Interviewer: The target is a DUF6894 domain-containing protein from Hyphomicrobiales, possibly just one domain of it: MTHYFIDTFDGMLDVRDGIGAEFASYDRACAEARRAVRDMIRDYTDDGGSRPISVSVRNRDGKTVYALRLDLSESFDRDD

The starting binder is an antibody Fv, numbered sequentially along each chain: VH: QVQLVQSGAEVKKPGASVKVSCKASGYNFKYLYIHWVRQAPGQGLEWMGTIDVLLGKTNYAQKFQGRVSMTRDTSTSTVYMELSSLRYEDTAVYYCARPLVVPPNEGTIVVKNALDYWGQGTLVTVSS VL: QSVLTQPASVSGSPGQSITISCTGTSSNIGYSDSVSWYQQHPGKAPKLMIYEVSKRPSGVSSRFSGSKSGNTASLTISGLQAEDEADYYCFSFDDNYQGVFGGGTKLTVL

In silico complex, binder last:
């Protein structure tokens, strides 16, 4: 088991994790962080616009060892 | 205002299970951990474990490994702690607690490894 | 389960300063920068007084201070008041991410 910290940005709130969790491996930490982005998309509101959602994995030394950024953008061609 | 409201007192027989709820309000529930701590009558505080609400990952105190289960329901902003195979020494007040958060900058919070807000406690009595 | 060692009781008179020790090992107190202290009055939930060894959360009196040296953390309460009479617990995570409380110290204000 290896301890990692999962930091998130949901487009409005930036959360730095000071507690962390135990993961079976680096790859498992990345996979679970990726799942967290999918869960954060579910909470994204209509007024989100083109805001990034991101997650990063930090090791015990404070180094970011994985990051995922999702950019949501919309394109409109008005049907007037 | 942050609040943690726990379910009511319970009386159980040895060998039964108990499930205590902790309903959170007044903060962004999904991004923060919840700890569980118990206190037997006349005794000190004992850490039972932590649940990461975002990931659903748990970290249990070794003493309770195999008897404790912590879960969350984000739709109701509630966490649960279930303790099985109850013994007389499990008689205690059970607390949920949220970590301290400090805002170093506007729009950013840092989750600290300290227990800032506590529920009111749930007395669980194990008796025959 | 590990327990951090605290004196069972301490006492002081109003206006005095007292210090409560919390001794662990290199694997918990000596390892962690996240030592915290809790005050608990009878029948109440604990209240966070100190975090990260020496920092005070908002609303906690500057009469409360914390420090750490080696494997021992200390809580100092200056200018003792009657309402300081309570139980005090230290807390730390160890290097295996297990939470460990101290045994608790009963403070009596005489």
């Amino acid at each position: 088991m290896t301890h990692y910290f999962i930091d998130t940005f949901d487009g409005m709130l930036d959360v730095r994790d000071g507690i962390g969790a135990e993961f079976a491996s680096y790859d498992r930490a990345c996979a679970e962080a990726r799942r967290a982005v999918r869960d954060m998309i579910r909470d994204y509101t209509d007024d989100g616009g083109s805001r990034p959602i991101s997650v990063s994995v930090r090791n015990r030394d404070g180094k970011t060892v994985y990051a995922l950024r999702l950019d949501l953008s919309e394109s409109f061609d008005r049907d007037d | 205002q942050v609040q943690l409201v726990q379910s009511g007192a319970e009386v159980k027989k040895p060998g039964a299970s108990v499930k205590v709820s902790c309903k959170a309000s007044g903060y962004n529930f999904k991004y923060l951990y919840i700890h569980w701590v118990r206190q037997a009558p006349g005794q000190g505080l004992e850490w039972m474990g932590t649940i990461d609400v975002l990931l659903g990952k748990t970290n249990y105190a070794q003493k309770f490994q195999g008897r404790v289960s912590m879960t969350r329901d984000t739709s109701t902003s509630t966490v649960y702690m279930e303790l099985s195979s109850l013994r007389y020494e499990d008689t205690a007040v059970y607390y949920c607690a949220r970590p301290l958060v400090v805002p170093p900058n506007e729009g950013t919070i840092v989750v600290k490894n300290a227990l800032d807000y506590w529920g009111q406690g749930t007395l669980v009595t194990v008796s025959s | 389960q590990s327990v951090l060692t605290q004196p069972a009781s301490v006492s002081g008179s109003p206006g005095q300063s007292i210090t409560i020790s919390c001794t662990g090992t290199s694997s918990n107190i000596g390892y962690s920068d996240s030592v915290s202290w809790y005050q608990q009055h009878p029948g109440k939930a604990p209240k966070l007084m100190i975090y990260e060894v020496s920092k005070r959360p908002s609303g906690v009196s500057s009469r409360f201070s914390g420090s750490k040296s080696g494997n021992t953390a200390s809580l100092t309460i200056s200018g003792l008041q009657a309402e300081d009479e309570a139980d005090y617990y230290c807390f730390s995570f160890d290097d295996n991410y297990q939470g460990v409380f101290g045994g608790g110290t009963k403070l009596t204000v005489l």

What does the site look like?

Designer: It spans the target's strand residues D14 to D17 and A21 to F23, the loops around them, a helix carrying E32, A36 and D43, and H3 and R60. The antibody's CDR-H3 pairs backbone to backbone with target D14, R16 and G18. CDR-H1 and CDR-H2 reach the loops and helix, while the light chain meets target R60. All the structures and outcomes here are computed, not measured.

Interviewer: What happens with heavy-chain L55G+I109V?

Designer: It ranks far worse, so the start remains the running best. L55 originally rests against target F23, and I109 against target L13 and V15. Both changes remove hydrophobic surface, which may explain the loss, but the new design cannot be placed reliably on the target.

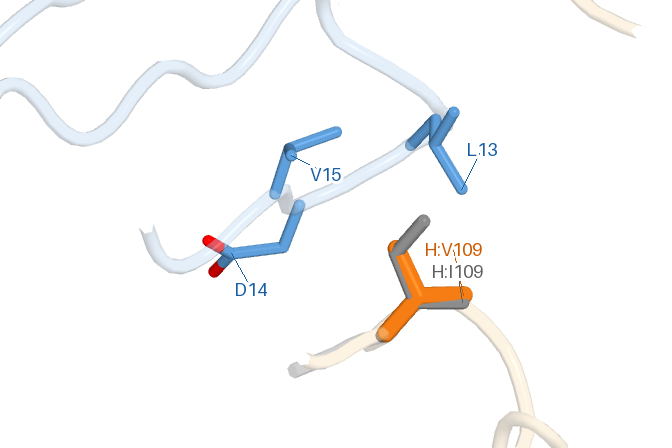
Heavy-chain I109V near target L13, D14 and V15, with the old side chain gray, the new one orange and target residues blue. Only one of the repeated predictions is pictured each time, with dashes for its possible hydrogen bonds; the description keeps to bonds found in a majority of the models.

Interviewer: And heavy-chain Y33F+V110E?

Designer: The pair is expected to help and becomes the running best. In CDR-H1, F33 gives up tyrosine's hydrogen bonds to target D17 and G20 but still lies against both, and against I19. In CDR-H3, E110 keeps valine's contact with target R16 and adds a salt bridge. That charge pairing is a plausible benefit, though neither change appears alone.

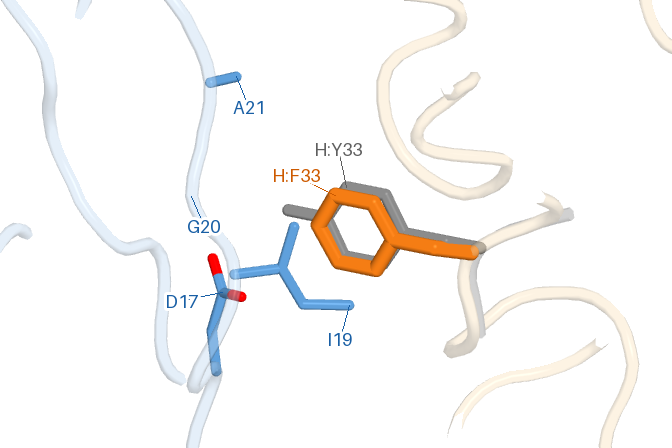
Heavy-chain Y33F beside target D17, I19, G20 and A21.

Interviewer: How does heavy-chain P99M+V111E fare?

Designer: It ranks far lower, with no dependable binding position. P99 and V111 both touch target I19 in the running best, and V111 also pairs with the target backbone. A charge beside that nonpolar side chain could be costly, as could losing proline's rigidity.

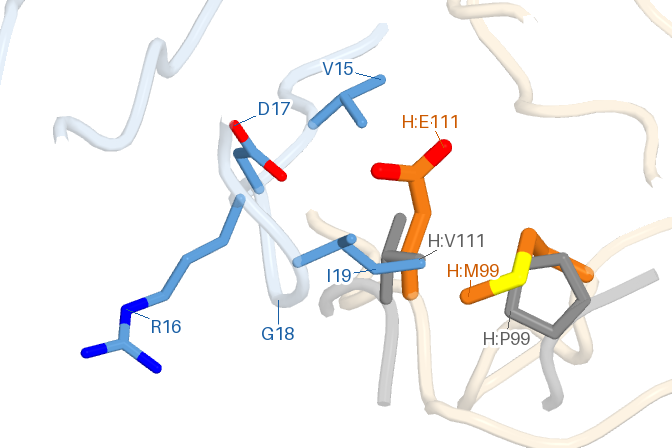
Heavy-chain V111E and P99M with target V15 through I19.

Interviewer: What about heavy-chain Y31I+T108V?

Designer: This design is predicted to bind more weakly. I31 still touches target L13 and V15 but lacks tyrosine's hydrogen bond to D10 and its contact with M40. V108 meets target D14 as threonine does. Heavy-chain N28 also leaves target L13, and heavy-chain G107 loses its backbone bond to D14, suggesting this edge loosens.

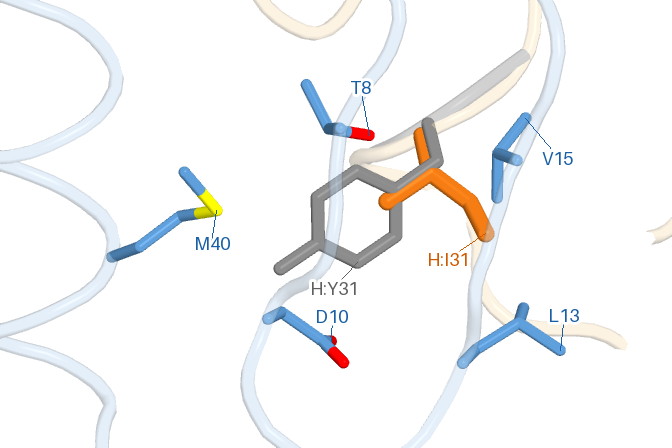
Heavy-chain Y31I among target T8, D10, L13, V15 and M40.

Interviewer: Suppose we take heavy-chain T108G+light-chain D95Y.

Designer: The ranking is about level, and the running best stays. G108 gives up most of threonine's contact with target D14. In CDR-L3, Y95 keeps the backbone hydrogen bond to target R60 and adds another hydrogen bond and packing there. The effects may cancel, or both may be small.

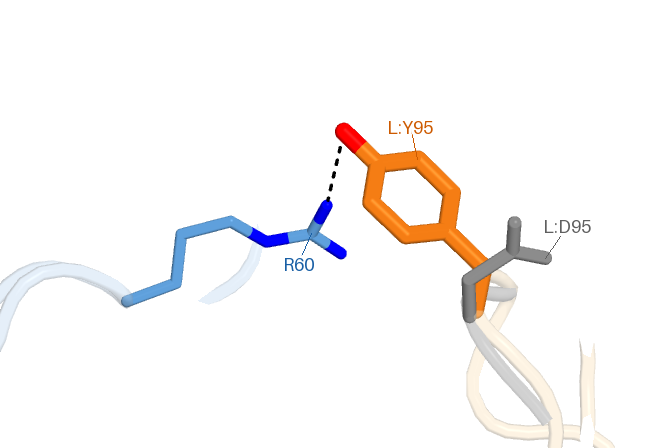
Light-chain D95Y next to target R60.

Interviewer: What comes of heavy-chain F33S+E106L?

Designer: It is expected to hurt. The ring of F33 covers target D17, I19 and G20, whereas little serine only grazes I19. Position 106 goes from brushing target L13 to no lasting contact, so the missing ring seems the likelier cause.

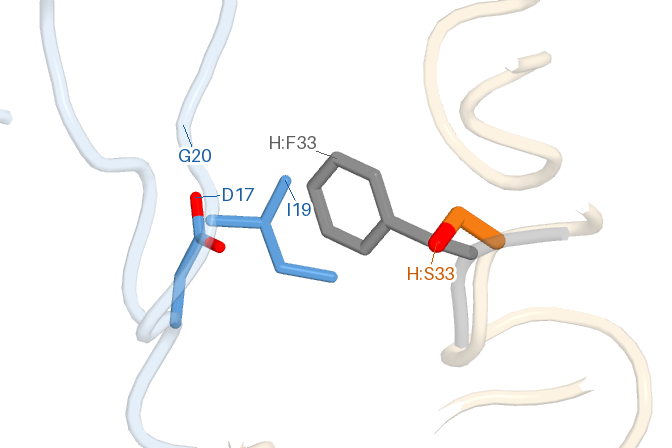
Heavy-chain F33S with target D17, I19 and G20.

Interviewer: And heavy-chain F33S+light-chain D95G?

Designer: That ranks worse. S33 again leaves the patch around target I19 largely uncovered. G95 retains its backbone bond to target R60, but light-chain Y97 loses its hold on that arginine. With both serine designs falling behind, suspicion rests on position 33.

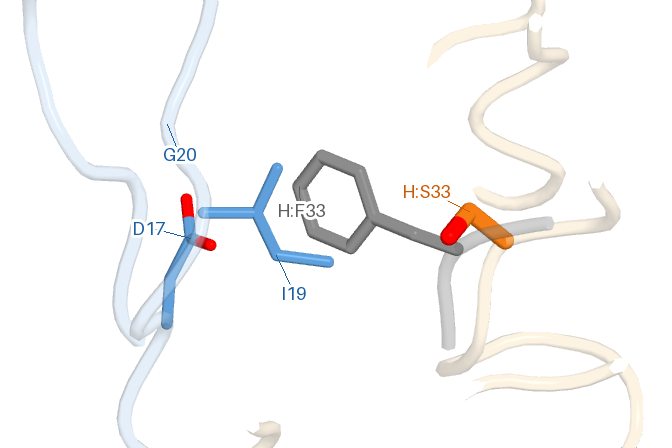
Heavy-chain F33S facing target D17, I19 and G20.

Interviewer: Where does heavy-chain L54A+T108H land?

Designer: It ranks lower than the running best. In CDR-H2, alanine loses leucine's contact with target A36 and only skims the helix, while heavy-chain K57 loses its salt bridge to target E32. H108 gains a hydrogen bond to target D14, but that apparently cannot offset the looser fit at the helix.

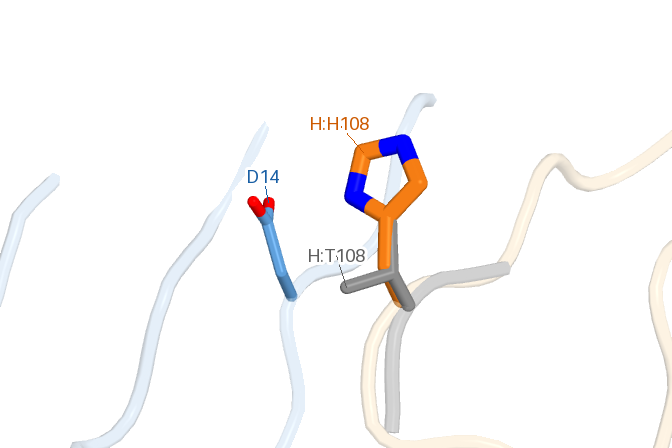
Heavy-chain T108H beside target D14.

Interviewer: What does heavy-chain E110W+V111N do?

Designer: The design is predicted to bind much more weakly. W110 touches target R16 without a salt bridge. N111 preserves the backbone pairing but loses valine's contact with target I19, probably a poor neighbor for a polar amide. Elsewhere, heavy-chain L55 gains packing, while heavy-chain K57 and light-chain Y97 lose hydrogen bonds.

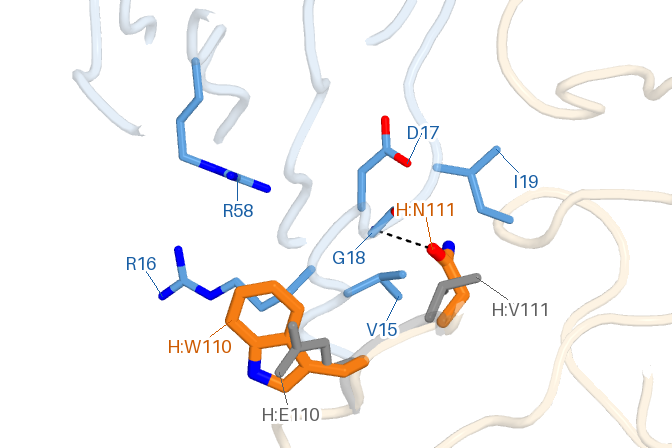
Heavy-chain V111N and E110W with target V15 through I19 and R58.

Interviewer: How about heavy-chain K30A+F33I?

Designer: It ranks far worse, and its placement is too uncertain to read new contacts. Alanine cannot make the salt bridge from K30 to target D43, and branched isoleucine may fit over target I19 and G20 less well than a flat ring. Either could contribute.

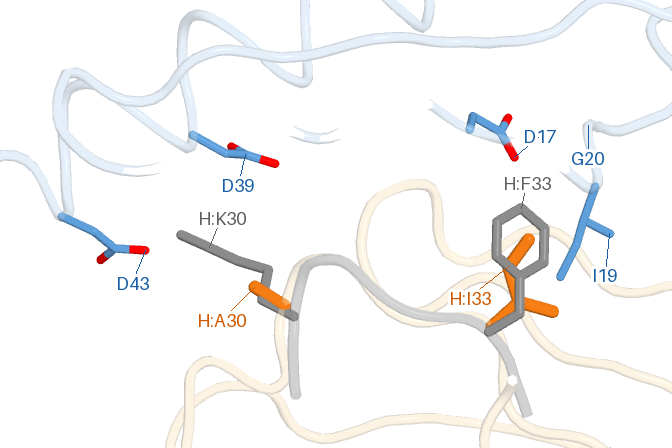
Heavy-chain F33I and K30A with target D17, I19, G20, D39 and D43.

Interviewer: What about heavy-chain V111I+light-chain Y97Q?

Designer: This ranks higher and takes over as the running best. I111 keeps the backbone pairing and the contact with target I19, and its extra carbon appears to bring target V15 within reach. Q97 leaves target R60, hydrogen-bonds to target H3 and touches E22. Either gain could matter, and the pair comes out ahead even though heavy-chain F33 slips off target G20.

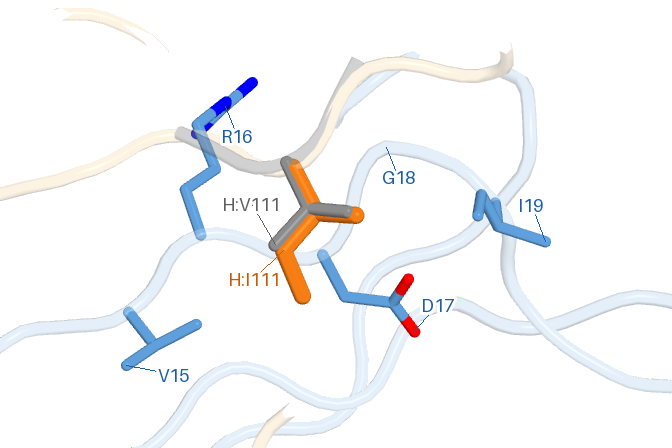
Heavy-chain V111I alongside target V15 through I19.

Interviewer: And heavy-chain F33H+light-chain Q97Y?

Designer: It ranks about the same, so neither change is kept. H33 stays on target I19 and trades contact with D17 for a hydrogen bond to the G20 backbone. Y97 returns to target R60 but gives up the hydrogen bond to target H3. Heavy-chain K57 loses some contacts and light-chain D95 gains one, so gains and losses may balance.

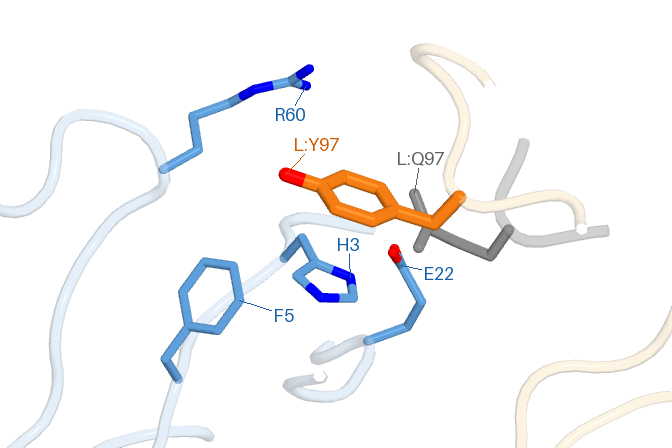
Light-chain Q97Y among target H3, F5, E22 and R60.

Interviewer: What happens with heavy-chain L54K+L55I?

Designer: No real difference is predicted, and the running best stands. K54 moves from target A36 to I6 and forms a salt bridge with D17. I55 adds target I6 and E32 to leucine's contact with F23. Meanwhile, heavy-chain Y31 shifts from target L13 and V15 to M40, which may offset those additions.

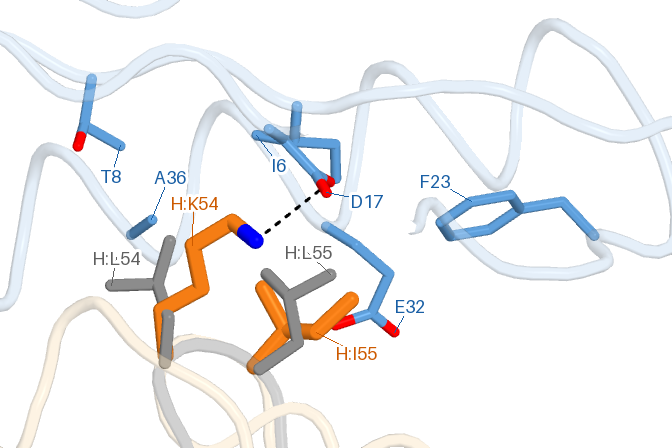
Heavy-chain L55I and L54K with target I6, T8, D17, F23, E32 and A36.

Interviewer: How does heavy-chain F33P+G107R compare?

Designer: It ranks worse. Proline hardly reaches target I19 and loses D17, much as serine does. R107 keeps glycine's backbone bond to target D14, but its long side chain finds no partner. The lost aromatic ring again looks like the main cost.

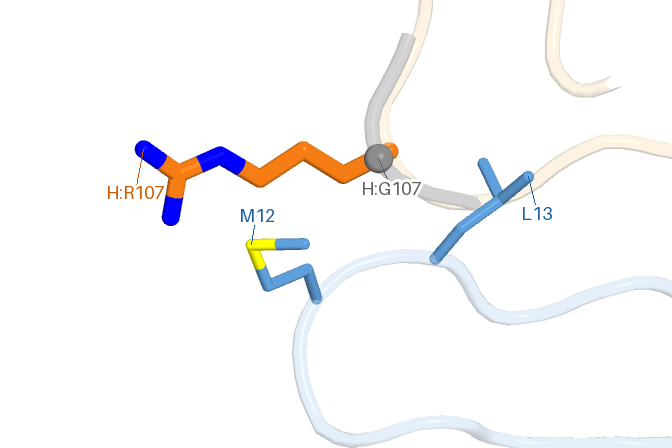
Heavy-chain G107R near target M12 and L13.

Interviewer: And heavy-chain Y31W+I109H?

Designer: These changes are expected to hurt badly. W31 still hydrogen-bonds to target D10, though it trades L13 for M40. H109 retains the backbone pairing but loses isoleucine's packing on target L13 and V15, and heavy-chain G107 loses its bond to target D14. The pairing seems to need nonpolar side-chain support.

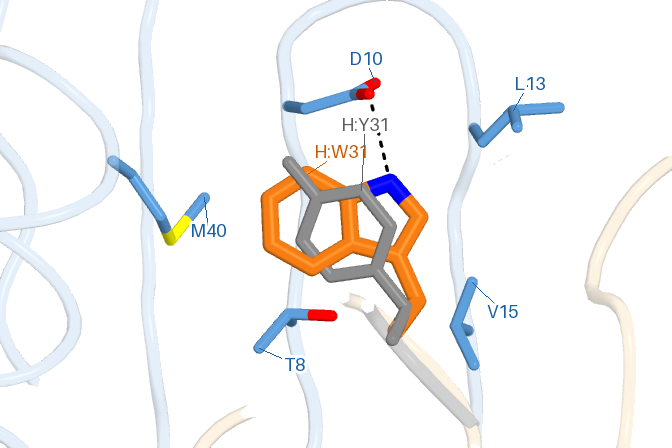
Heavy-chain Y31W among target T8, D10, L13, V15 and M40.

Interviewer: What is the result of heavy-chain K30M+N113W?

Designer: Predicted binding is much weaker. M30 touches target D39 and M40 but cannot form the salt bridge to D43. W113 meets target I19 as asparagine does, adding bulk without a new partner. Both designs lacking K30 fare very poorly, suggesting its charge matters, although each carries a second change.

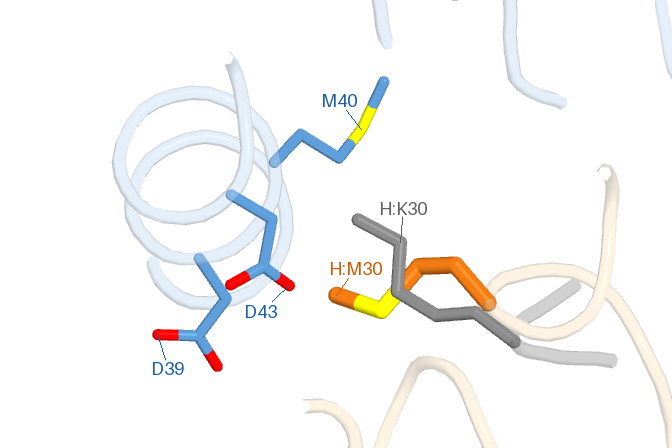
Heavy-chain K30M beside target D39, M40 and D43.

Interviewer: What about heavy-chain E110V+light-chain Y31W?

Designer: It ranks roughly even and is not carried forward. V110 touches target R16 without the salt bridge, and in CDR-L1, W31 swaps a hydrogen bond to target R60 for packing. Either tryptophan compensates, or that salt bridge is worth less than it first appears.

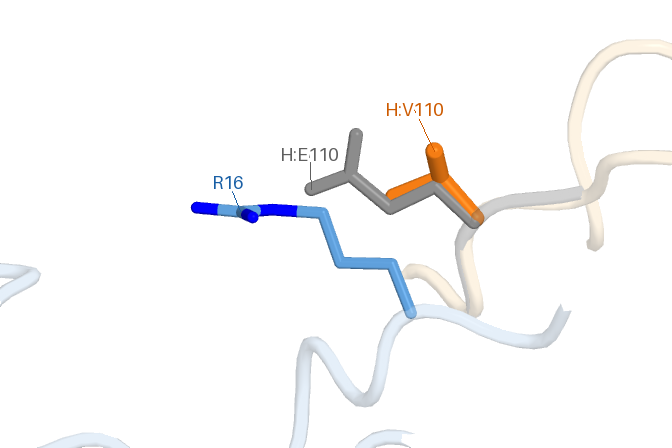
Heavy-chain E110V next to target R16.

Interviewer: And heavy-chain F33H+D52F?

Designer: It is predicted to bind more tightly and becomes the running best. In CDR-H2, D52 sits close to target D17, two negative charges side by side. F52 removes that pairing and rests against target I6 and D17. H33 again touches target I19 and hydrogen-bonds to the G20 backbone. Since F33H gives no net gain alongside light-chain Q97Y, D52F is the likelier contributor, but it is not isolated.

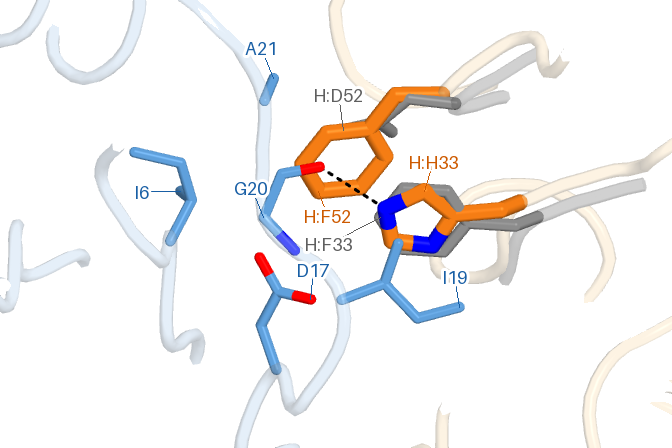
Heavy-chain F33H and D52F with target I6, D17, I19, G20 and A21.

Interviewer: Which design is best overall?

Designer: That one, which ranks far better than the start and has a confidently predicted interface. It carries heavy-chain Y33H+D52F+V110E+V111I and light-chain Y97Q: VH: QVQLVQSGAEVKKPGASVKVSCKASGYNFKYLHIHWVRQAPGQGLEWMGTIFVLLGKTNYAQKFQGRVSMTRDTSTSTVYMELSSLRYEDTAVYYCARPLVVPPNEGTIEIKNALDYWGQGTLVTVSS VL: QSVLTQPASVSGSPGQSITISCTGTSSNIGYSDSVSWYQQHPGKAPKLMIYEVSKRPSGVSSRFSGSKSGNTASLTISGLQAEDEADYYCFSFDDNQQGVFGGGTKLTVL

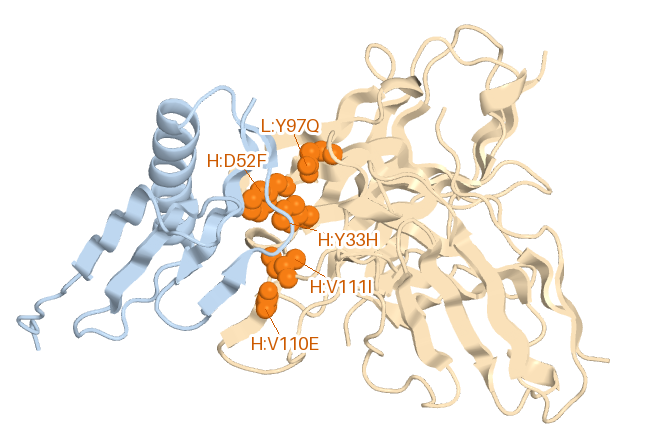
The final complex, with the target pale blue, the binder pale orange and side chains that differ from the start as orange spheres.

Interviewer: So what does this target want from a binder?

Designer: The predictions favor CDR-H3 pairing with the target backbone from D14 to G18, supported by isoleucines at heavy-chain 109 and 111 against target L13, V15 and I19. They favor an aromatic ring at heavy-chain 33 over target I19, and phenylalanine over aspartate at heavy-chain 52 near target D17. Around that core, the best design keeps heavy-chain lysines at 30 and 57 for target D43 and E32, a hydrogen-bonding ring at 31 for target D10, and sizeable side chains at 54 and 55. Heavy-chain 110 and the light-chain contacts seem more forgiving.

The predictions argue against polar residues at heavy-chain 109 or 111, serine, proline or isoleucine at 33, removing the charge at 30, and shrinking 54 or 55. Because the changes all come in pairs, each of these preferences is an inference.